# Substitutions in a minibinder against a NUDIX hydrolase

The target was a bacterial NUDIX hydrolase.

Target sequence: MHAQPKLTVDAVVFDGEDRLLLIKRKSAPFKGYYALPGGFVEVGETVEQAACRELMEETGVTAKKPQLVGIYSAPGRDPRGHVVSIAFLMELTKATAKAGDDAAAAEFVTDWRSKQLAFDHNKIVSDAVALRRERRK

Starting binder: QFFLFKTDEELGQFIFKILIDYVKENGPDPEEMKTRFSYMARYIKDPEIAEKYKNLFFKEIEKLAQ

Predicted complex (target, then binder):
């Protein structure tokens, strides 16, 4: 047996006003920072199912058509340990956001470009914006 | 880019705080936390600043483990 990286997902969801759905972390690491909704993949679900589940659990928001943004595997991206994230850009279907039990807040944030997000989430969002432009061509 | 608009000094301070806050909530594991610091410090371009913060962090993690 040898140690293995853990697997998470993150969801990138924009509304019709170019605001980004973010949660505010209640616990270290990055306590008090905005982060993308996301979490660990559970046994028995696909990574797409995990993204939808974590989005609903943390924010009350629903979204569809998960589109792969990328795989984020830098060893230093997560202070907790070696964690790989699979990130999805998703289409908003229900706009009412509310914080789940594990998040301090959930909201659509206007000035997301100027915020230091938790982990490598600034990189994930940058890549998602580039993917969003490709889809519009 | 993981980190917005930080000098290497600011980045060292940022990494130090993120990891120390984590240790305070979850307890020290000195060898694991030293490993986590080393991976995050790869984003610090100036090797003197990286070494400065490595030394500061390693001292603090050993103190917290006592």
């Amino acid at each position: 047996m040898h140690a293995q990286p853990k697997l998470t997902v993150d969801a990138v969801v924009f509304d019709g006003e170019d605001r980004l759905l973010l949660i505010k972390r209640k616990s270290a690491p990055f306590k008090g920072y905005y982060a993308l909704p996301g979490g660990f993949v559970e046994v028995g679900e696909t990574v797409e199912q995990a993204a939808c589940r974590e989005l609903m659990e943390e924010t009350g928001v629903t979204a569809k058509k998960p589109q792969l943004v990328g795989i984020y595997s830098a060893p230093g991206r997560d202070p907790r340990g070696h964690v790989v994230s699979i990130a999805f850009l998703m289409e908003l279907t229900k706009a009412t956001a509310k914080a789940g039990d594990d998040a301090a807040a959930a909201e659509f944030v206007t000035d997301w470009r100027s915020k230091q997000l938790a982990f490598d989430h600034n990189k994930i969002v940058s890549d998602a914006v580039a993917l969003r432009r490709e889809r519009r061509k | 880019q993981f980190f917005l608009f930080k000098t290497d000094e600011e980045l060292g301070q940022f990494i130090f705080k993120i990891l120390i806050d984590y240790v305070k909530e979850n307890g020290p594991d000195p060898e694991e936390m030293k490993t986590r610091f080393s991976y995050m410090a790869r984003y610090i371009k100036d090797p003197e600043i990286a070494e400065k913060y490595k030394n500061l962090f390693f001292k603090e993690i050993e103190k917290l483990a006592q």

All structures and binding outcomes here were estimated by computation, and none was measured.

## Trial 1: L4D, F14L and I18T

Binder L4, in the N-terminal loop, lay against target K115 and N122 and made a backbone hydrogen bond to Q116. In helix 1, F14 and I18 both met target F30 and Y33, with F14 also reaching Q116 and I18 reaching P79.

The variant's affinity was estimated to be far lower than that of the starting design, which remained the incumbent. It could not be placed reliably on the target. Losing so much hydrophobic surface probably hurt, but no single substitution could be blamed.

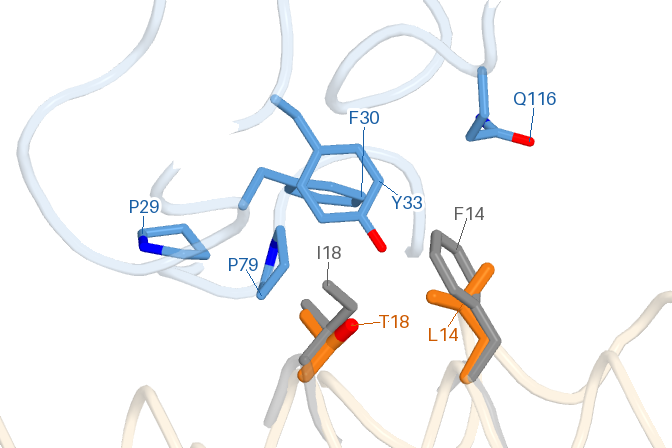
I18T and F14L laid onto the earlier pose near P29, F30, Y33, P79 and Q116, with old side chains gray, new ones orange and target residues blue. Here and below, any dashes link polar atoms that lie close in one sampled model; only those that persist from model to model count as bonds in the text.

## Trial 2: L4D

Next, binder L4, beside target K115, Q116 and N122, was changed alone.

L4D seemed to hurt predicted binding and was dropped. The pose was again uncertain. Despite the nearby lysine, the site probably favored nonpolar contact over a carboxylate, which is costly to strip of water.

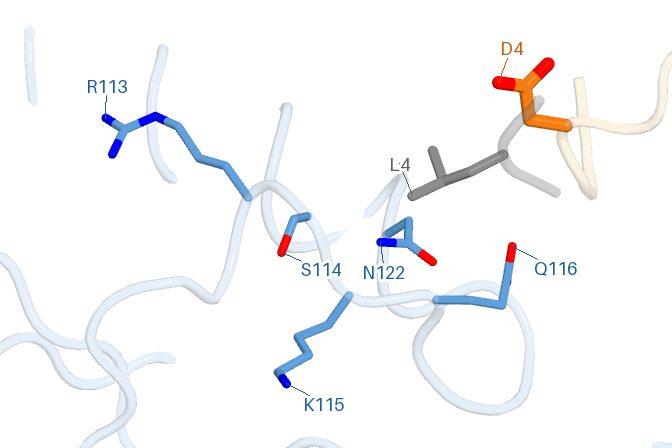
L4D beside target S114, K115, Q116 and N122.

## Trial 3: F3T

Binder F3, in the same loop, only grazed target Q116.

With F3T, engagement was predicted to be impaired, so the incumbent stayed. No dependable pose emerged. That faint contact did not explain the loss, though a small polar residue may have supported the loop less well.

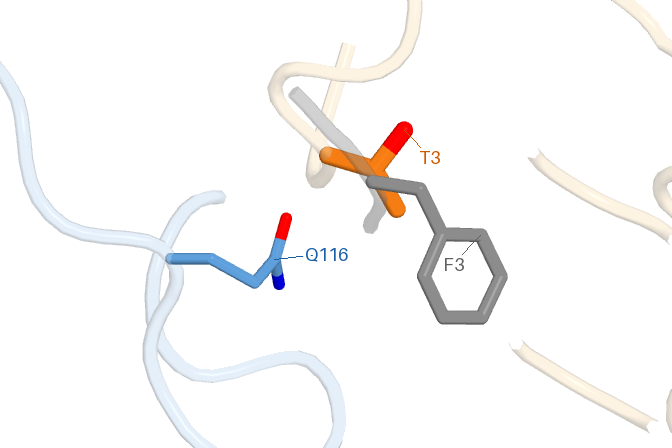
F3T beside target Q116.

## Trial 4: L19D

Binder L19, in helix 1, rested on target P79.

The prediction for L19D was a regression from the incumbent, and L19 was kept. The binding mode was unresolved. Aspartate is a poor partner for a nonpolar proline ring and a weak helix former, and either could have mattered.

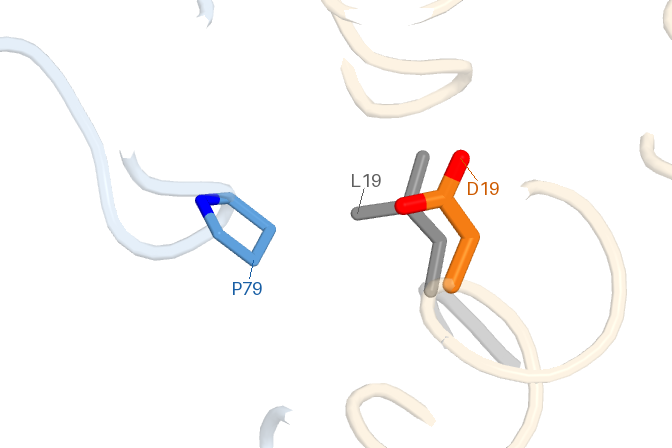
L19D beside target P79.

## Trial 5: F14V

Binder F14 sat against target F30, Y33 and Q116.

Predicted affinity was roughly maintained, and the incumbent stood. V14 only brushed Y33, and binder I18 lost its contact with Y33. The large ring was apparently less important than its contacts suggested.

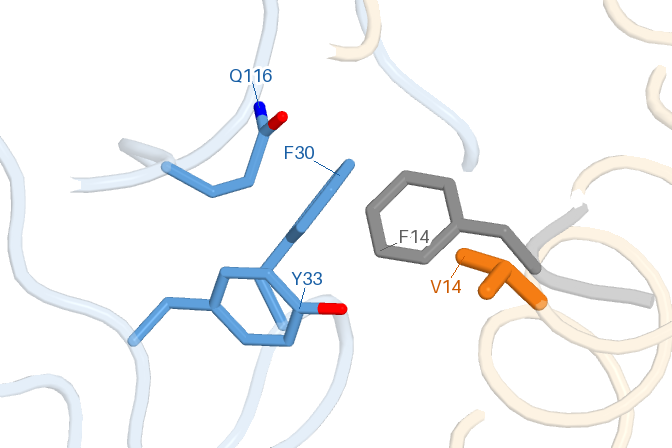
F14V near target F30, Y33 and Q116.

## Trial 6: Y39H

Binder Y39, in helix 2, covered target P75 and G76.

The Y39H variant's affinity was estimated to be close to the incumbent's, and it was not adopted. Histidine covered the same residues, suggesting that another flat ring could serve. Hydrogen bonds from binder F2 to Q116 and from R36 to D78 disappeared at little apparent cost.

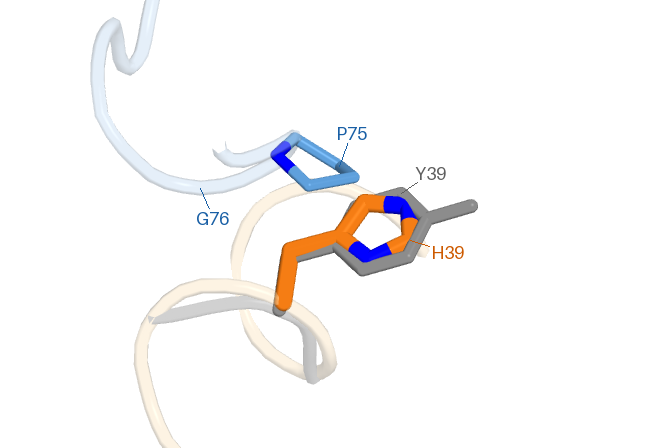
Y39H beside target P75 and G76.

## Trial 7: F2M, F14Y and L19E

Binder F2 leaned on target R77 and D120 and made a backbone hydrogen bond to Q116. F14 met F30, Y33 and Q116, while L19 met P79.

The combination seemed to hurt predicted binding badly and was discarded. It had no trustworthy pose. L19E again put an acid by P79, making it a plausible culprit, but the effects were not separated.

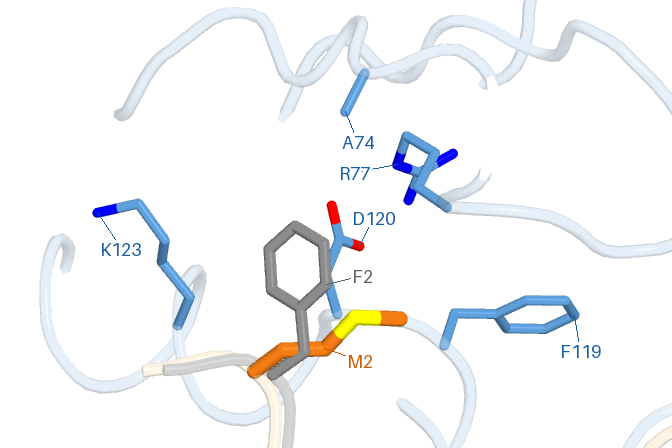
F2M near target R77, F119, D120 and K123.

## Trial 8: E25L

Binder E25, late in helix 1, touched target A28, hydrogen-bonded to its backbone and formed a salt bridge with K31.

With E25L, engagement was predicted to be severely impaired, and E25 stayed. The model could not settle on a pose. Leucine can make neither polar interaction, so these likely helped anchor this end of the helix.

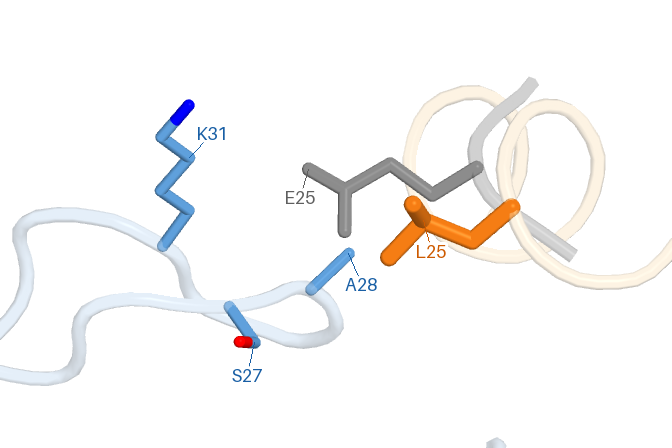
E25L near target S27, A28 and K31.

## Trial 9: N26E

Binder N26, the next residue along, just skimmed target A28.

N26E was a predicted improvement and became the incumbent. E26 lightly touched S27 and A28, while the hydrogen bonds from binder F2 to Q116 and R36 to D78 were lost. These contacts did not explain the gain. Extra negative charge may have suited a target loop carrying K31.

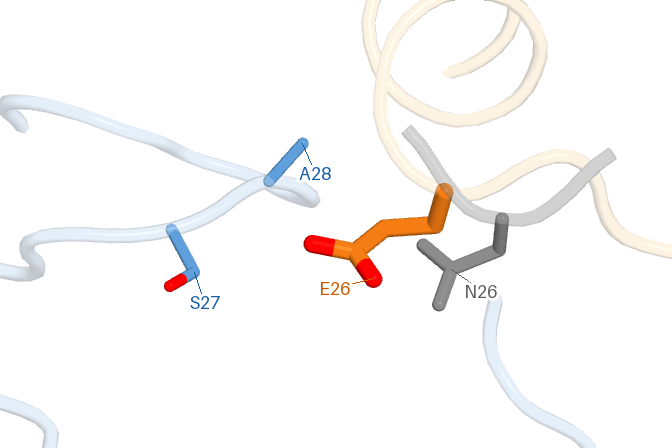
N26E beside target S27 and A28.

## Trial 10: F3V

In the new incumbent, binder F3 made glancing contact with target Q116 and F119.

Predicted affinity held about level, and F3V was not carried forward. V3 settled against Q116, binder F2 gained contact with F119, and R36 regained its bond to D78. Valine resembles threonine in shape, so the contrast with F3T hinted that nonpolar character mattered more than size, although the backgrounds differed.

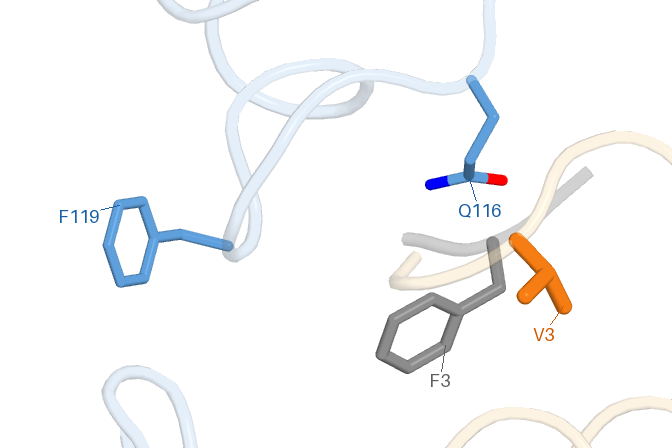
F3V near target Q116 and F119.

## Trial 11: R36Q

Binder R36, in helix 2, hydrogen-bonded to the backbone of target P75 and G81 and lay against P79 and G81.

The variant's affinity was estimated to be higher than the incumbent's, and R36Q was carried forward. Q36 kept only the P79 contact, and binder M40 lost touch with G76. Fewer contacts left the gain unexplained, but a shorter, neutral side chain might have sat more comfortably by a loop bearing target R77 and R80.

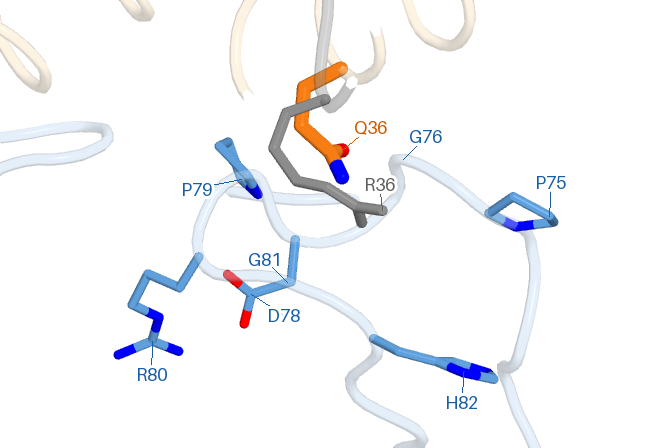
R36Q against the target loop containing P75, G76, P79 and G81.

## Trial 12: Q1H

Binder Q1, at the N-terminus, hydrogen-bonded to target S126.

Q1H seemed not to matter for predicted binding, so the incumbent was unchanged. H1 lost that bond and only brushed N122 and K123. A bond from a mobile chain end was probably worth little.

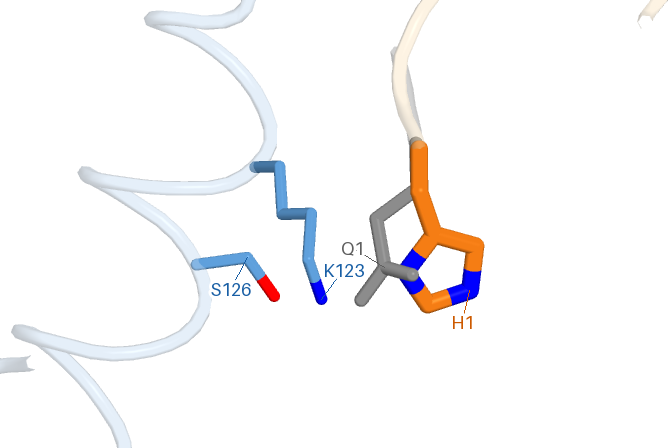
Q1H near target K123 and S126.

## Trial 13: F5D, F14Y and Y39F

Binder F5, in the N-terminal loop, rested on target Q116. F14 met F30, Y33 and Q116, and Y39 covered P75 and G76.

Together, the substitutions were predicted to impair engagement and were dropped. Y14 and F39 kept their predecessors' partners, but D5 had no lasting contact. Binder F2 traded K123 for F119, M40 regained G76, and E25 lost its salt bridge to K31. F5D and the missing salt bridge were reasonable suspects, though neither was isolated.

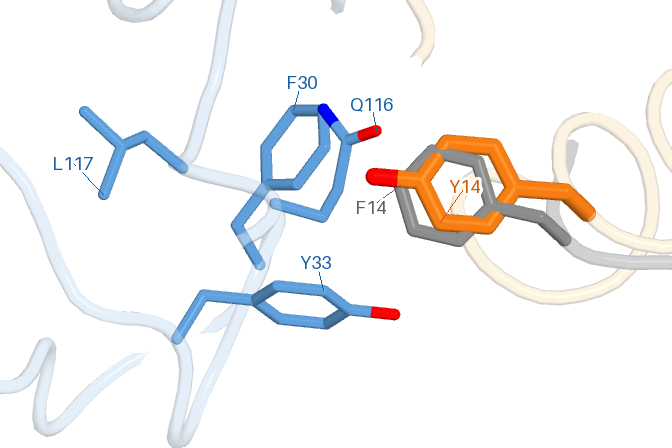
F14Y near target F30, Y33 and Q116.

## Trial 14: F2P, L4I and F58N

Binder F2 lay against target D120 and K123, and L4 against K115 and N122. Both made backbone hydrogen bonds to Q116. F58, in helix 3, had no consistent target contact.

The set was a predicted improvement, and all three entered the incumbent. P2 kept D120 but lost K123, I4 extended its packing to S114 and Q116, and both backbone bonds survived. N58 stayed off the interface, while binder Q36 gained packing and a backbone hydrogen bond with target G76. Proline may have stiffened the loop and isoleucine may have fitted better, but the credit could not be divided.

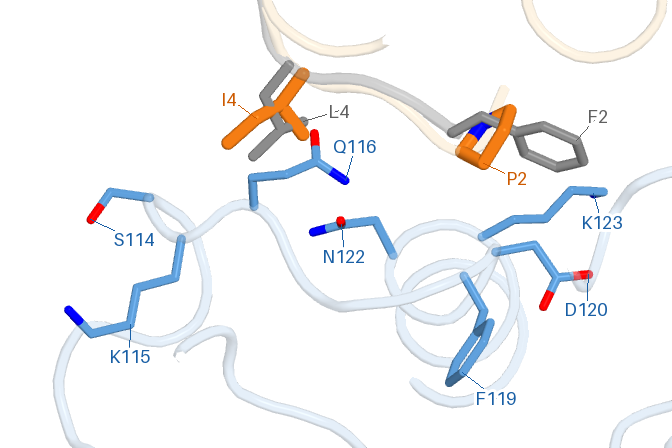
F2P and L4I near target S114, K115, Q116, D120 and N122.

## Trial 15: Q1W

Binder Q1 now made only slight contact with target K123.

Predicted affinity decreased with Q1W, and the incumbent stayed. W1 reached target F30 and F119, but binder Q36 lost its packing and hydrogen bond with G76. The bulky ring may have shifted the binder, gaining contact in one place at another's expense.

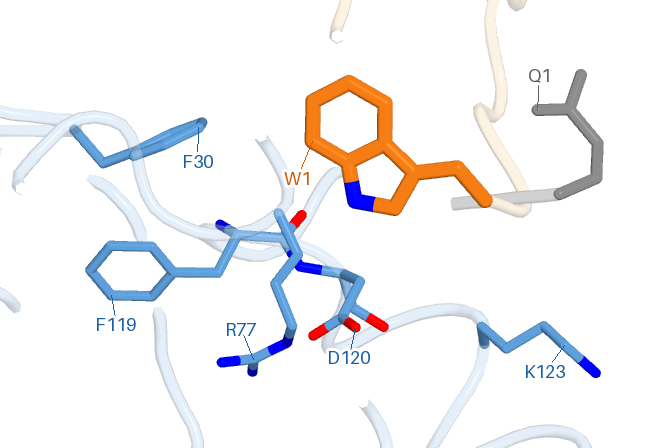
Q1W near target F30, F119 and K123.

## Trial 16: T7N, E32K and K59A

Binder T7 in the N-terminal loop, E32 in helix 2 and K59 in helix 3 all lacked persistent target contacts.

The variant's affinity was estimated to be far below the incumbent's, and it was discarded. N7 and A59 stayed clear of the target, while K32 hydrogen-bonded to the backbone of R80. Binder Q36 switched its bond from G76 to D78, F5 lost Q116, and Y22 lost P79. The new bond may have accompanied a poorer overall fit, with the cause unresolved.

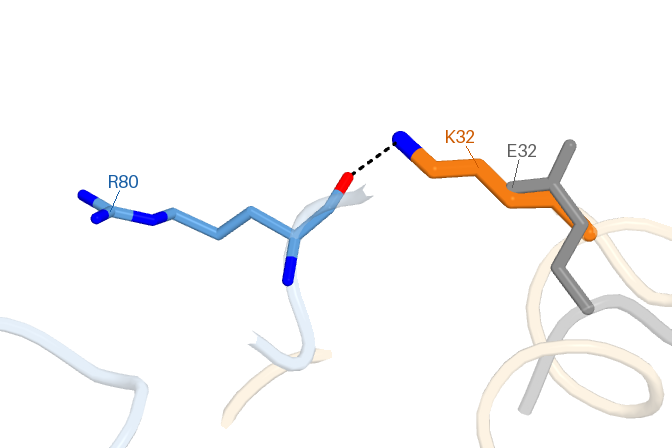
E32K beside target R80.

## Trial 17: S38R

Binder S38, in helix 2, had no regular contact with the target.

S38R seemed to make little difference to predicted binding and was not kept. R38 also stayed off the target, probably with room for its bulk and charge in solvent.

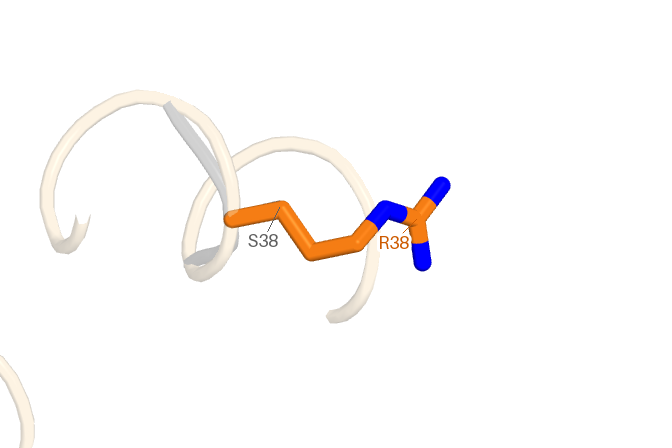
S38R, with no target residue close enough to draw.

## Trial 18: Q1S, E32K and K54I

Binder Q1 grazed target K123, while E32 and helix 3 residue K54 made no lasting contact.

With these substitutions, engagement was predicted to be impaired, and the incumbent remained. S1 and I54 had no stable partners, and K32 again bonded to the R80 backbone. Binder Q36 again left G76 for D78 and Y22 lost P79, although M40 gained P79. The repeated rearrangement implicated E32K, perhaps through positive charge near R80, but it was never tested alone.

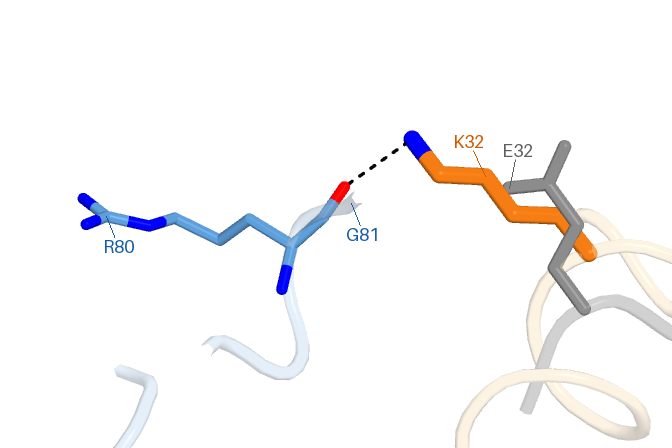
E32K near target R80 and G81.

## What this target wants from a binder

The best design came from trial 14 and carried F2P, L4I, N26E, R36Q and F58N. It was predicted to bind far better than the start, with a confidently modelled interface.

Final binder: QPFIFKTDEELGQFIFKILIDYVKEEGPDPEEMKTQFSYMARYIKDPEIAEKYKNLFNKEIEKLAQ

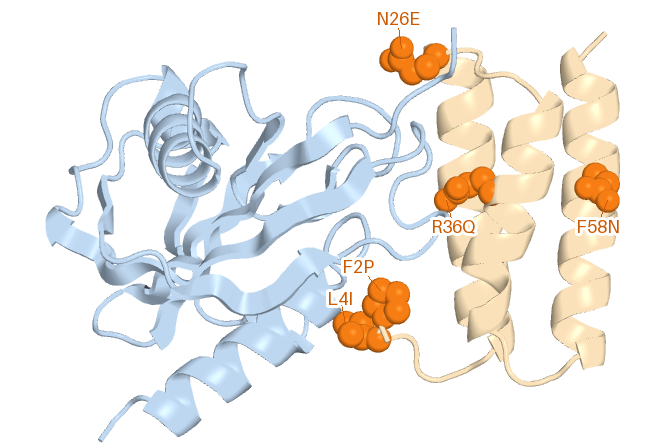
The final complex, with the target pale blue, the binder pale orange and side chains changed from the start as orange spheres.

In the binder's N-terminal loop, the predictions favor P2 and I4 making backbone hydrogen bonds to target Q116, with nonpolar side chains at positions 3 and 4 and probably 5.

In helix 1, they favor hydrophobic contact from F14 and I18 with target F30 and Y33, although valine sufficed at 14. L19 covers target P79, and Y22 spans A28, P29, P79 and R80. Acidic residues are favored at 25, which pairs with target K31, and at 26.

In helix 2, they favor neutral Q36 against target G76 and P79, and a ring at 39 over P75 and G76. Binder R42 also bonds to the P75 backbone, though it was never varied.

The predictions argue against acids at binder positions 4 and 19, threonine at 3, tryptophan at 1, leucine at 25 and, more tentatively, lysine at 32. Added contacts alone were a poor guide: Q1W made new ones and lowered predicted affinity, while R36Q gave some up and raised it.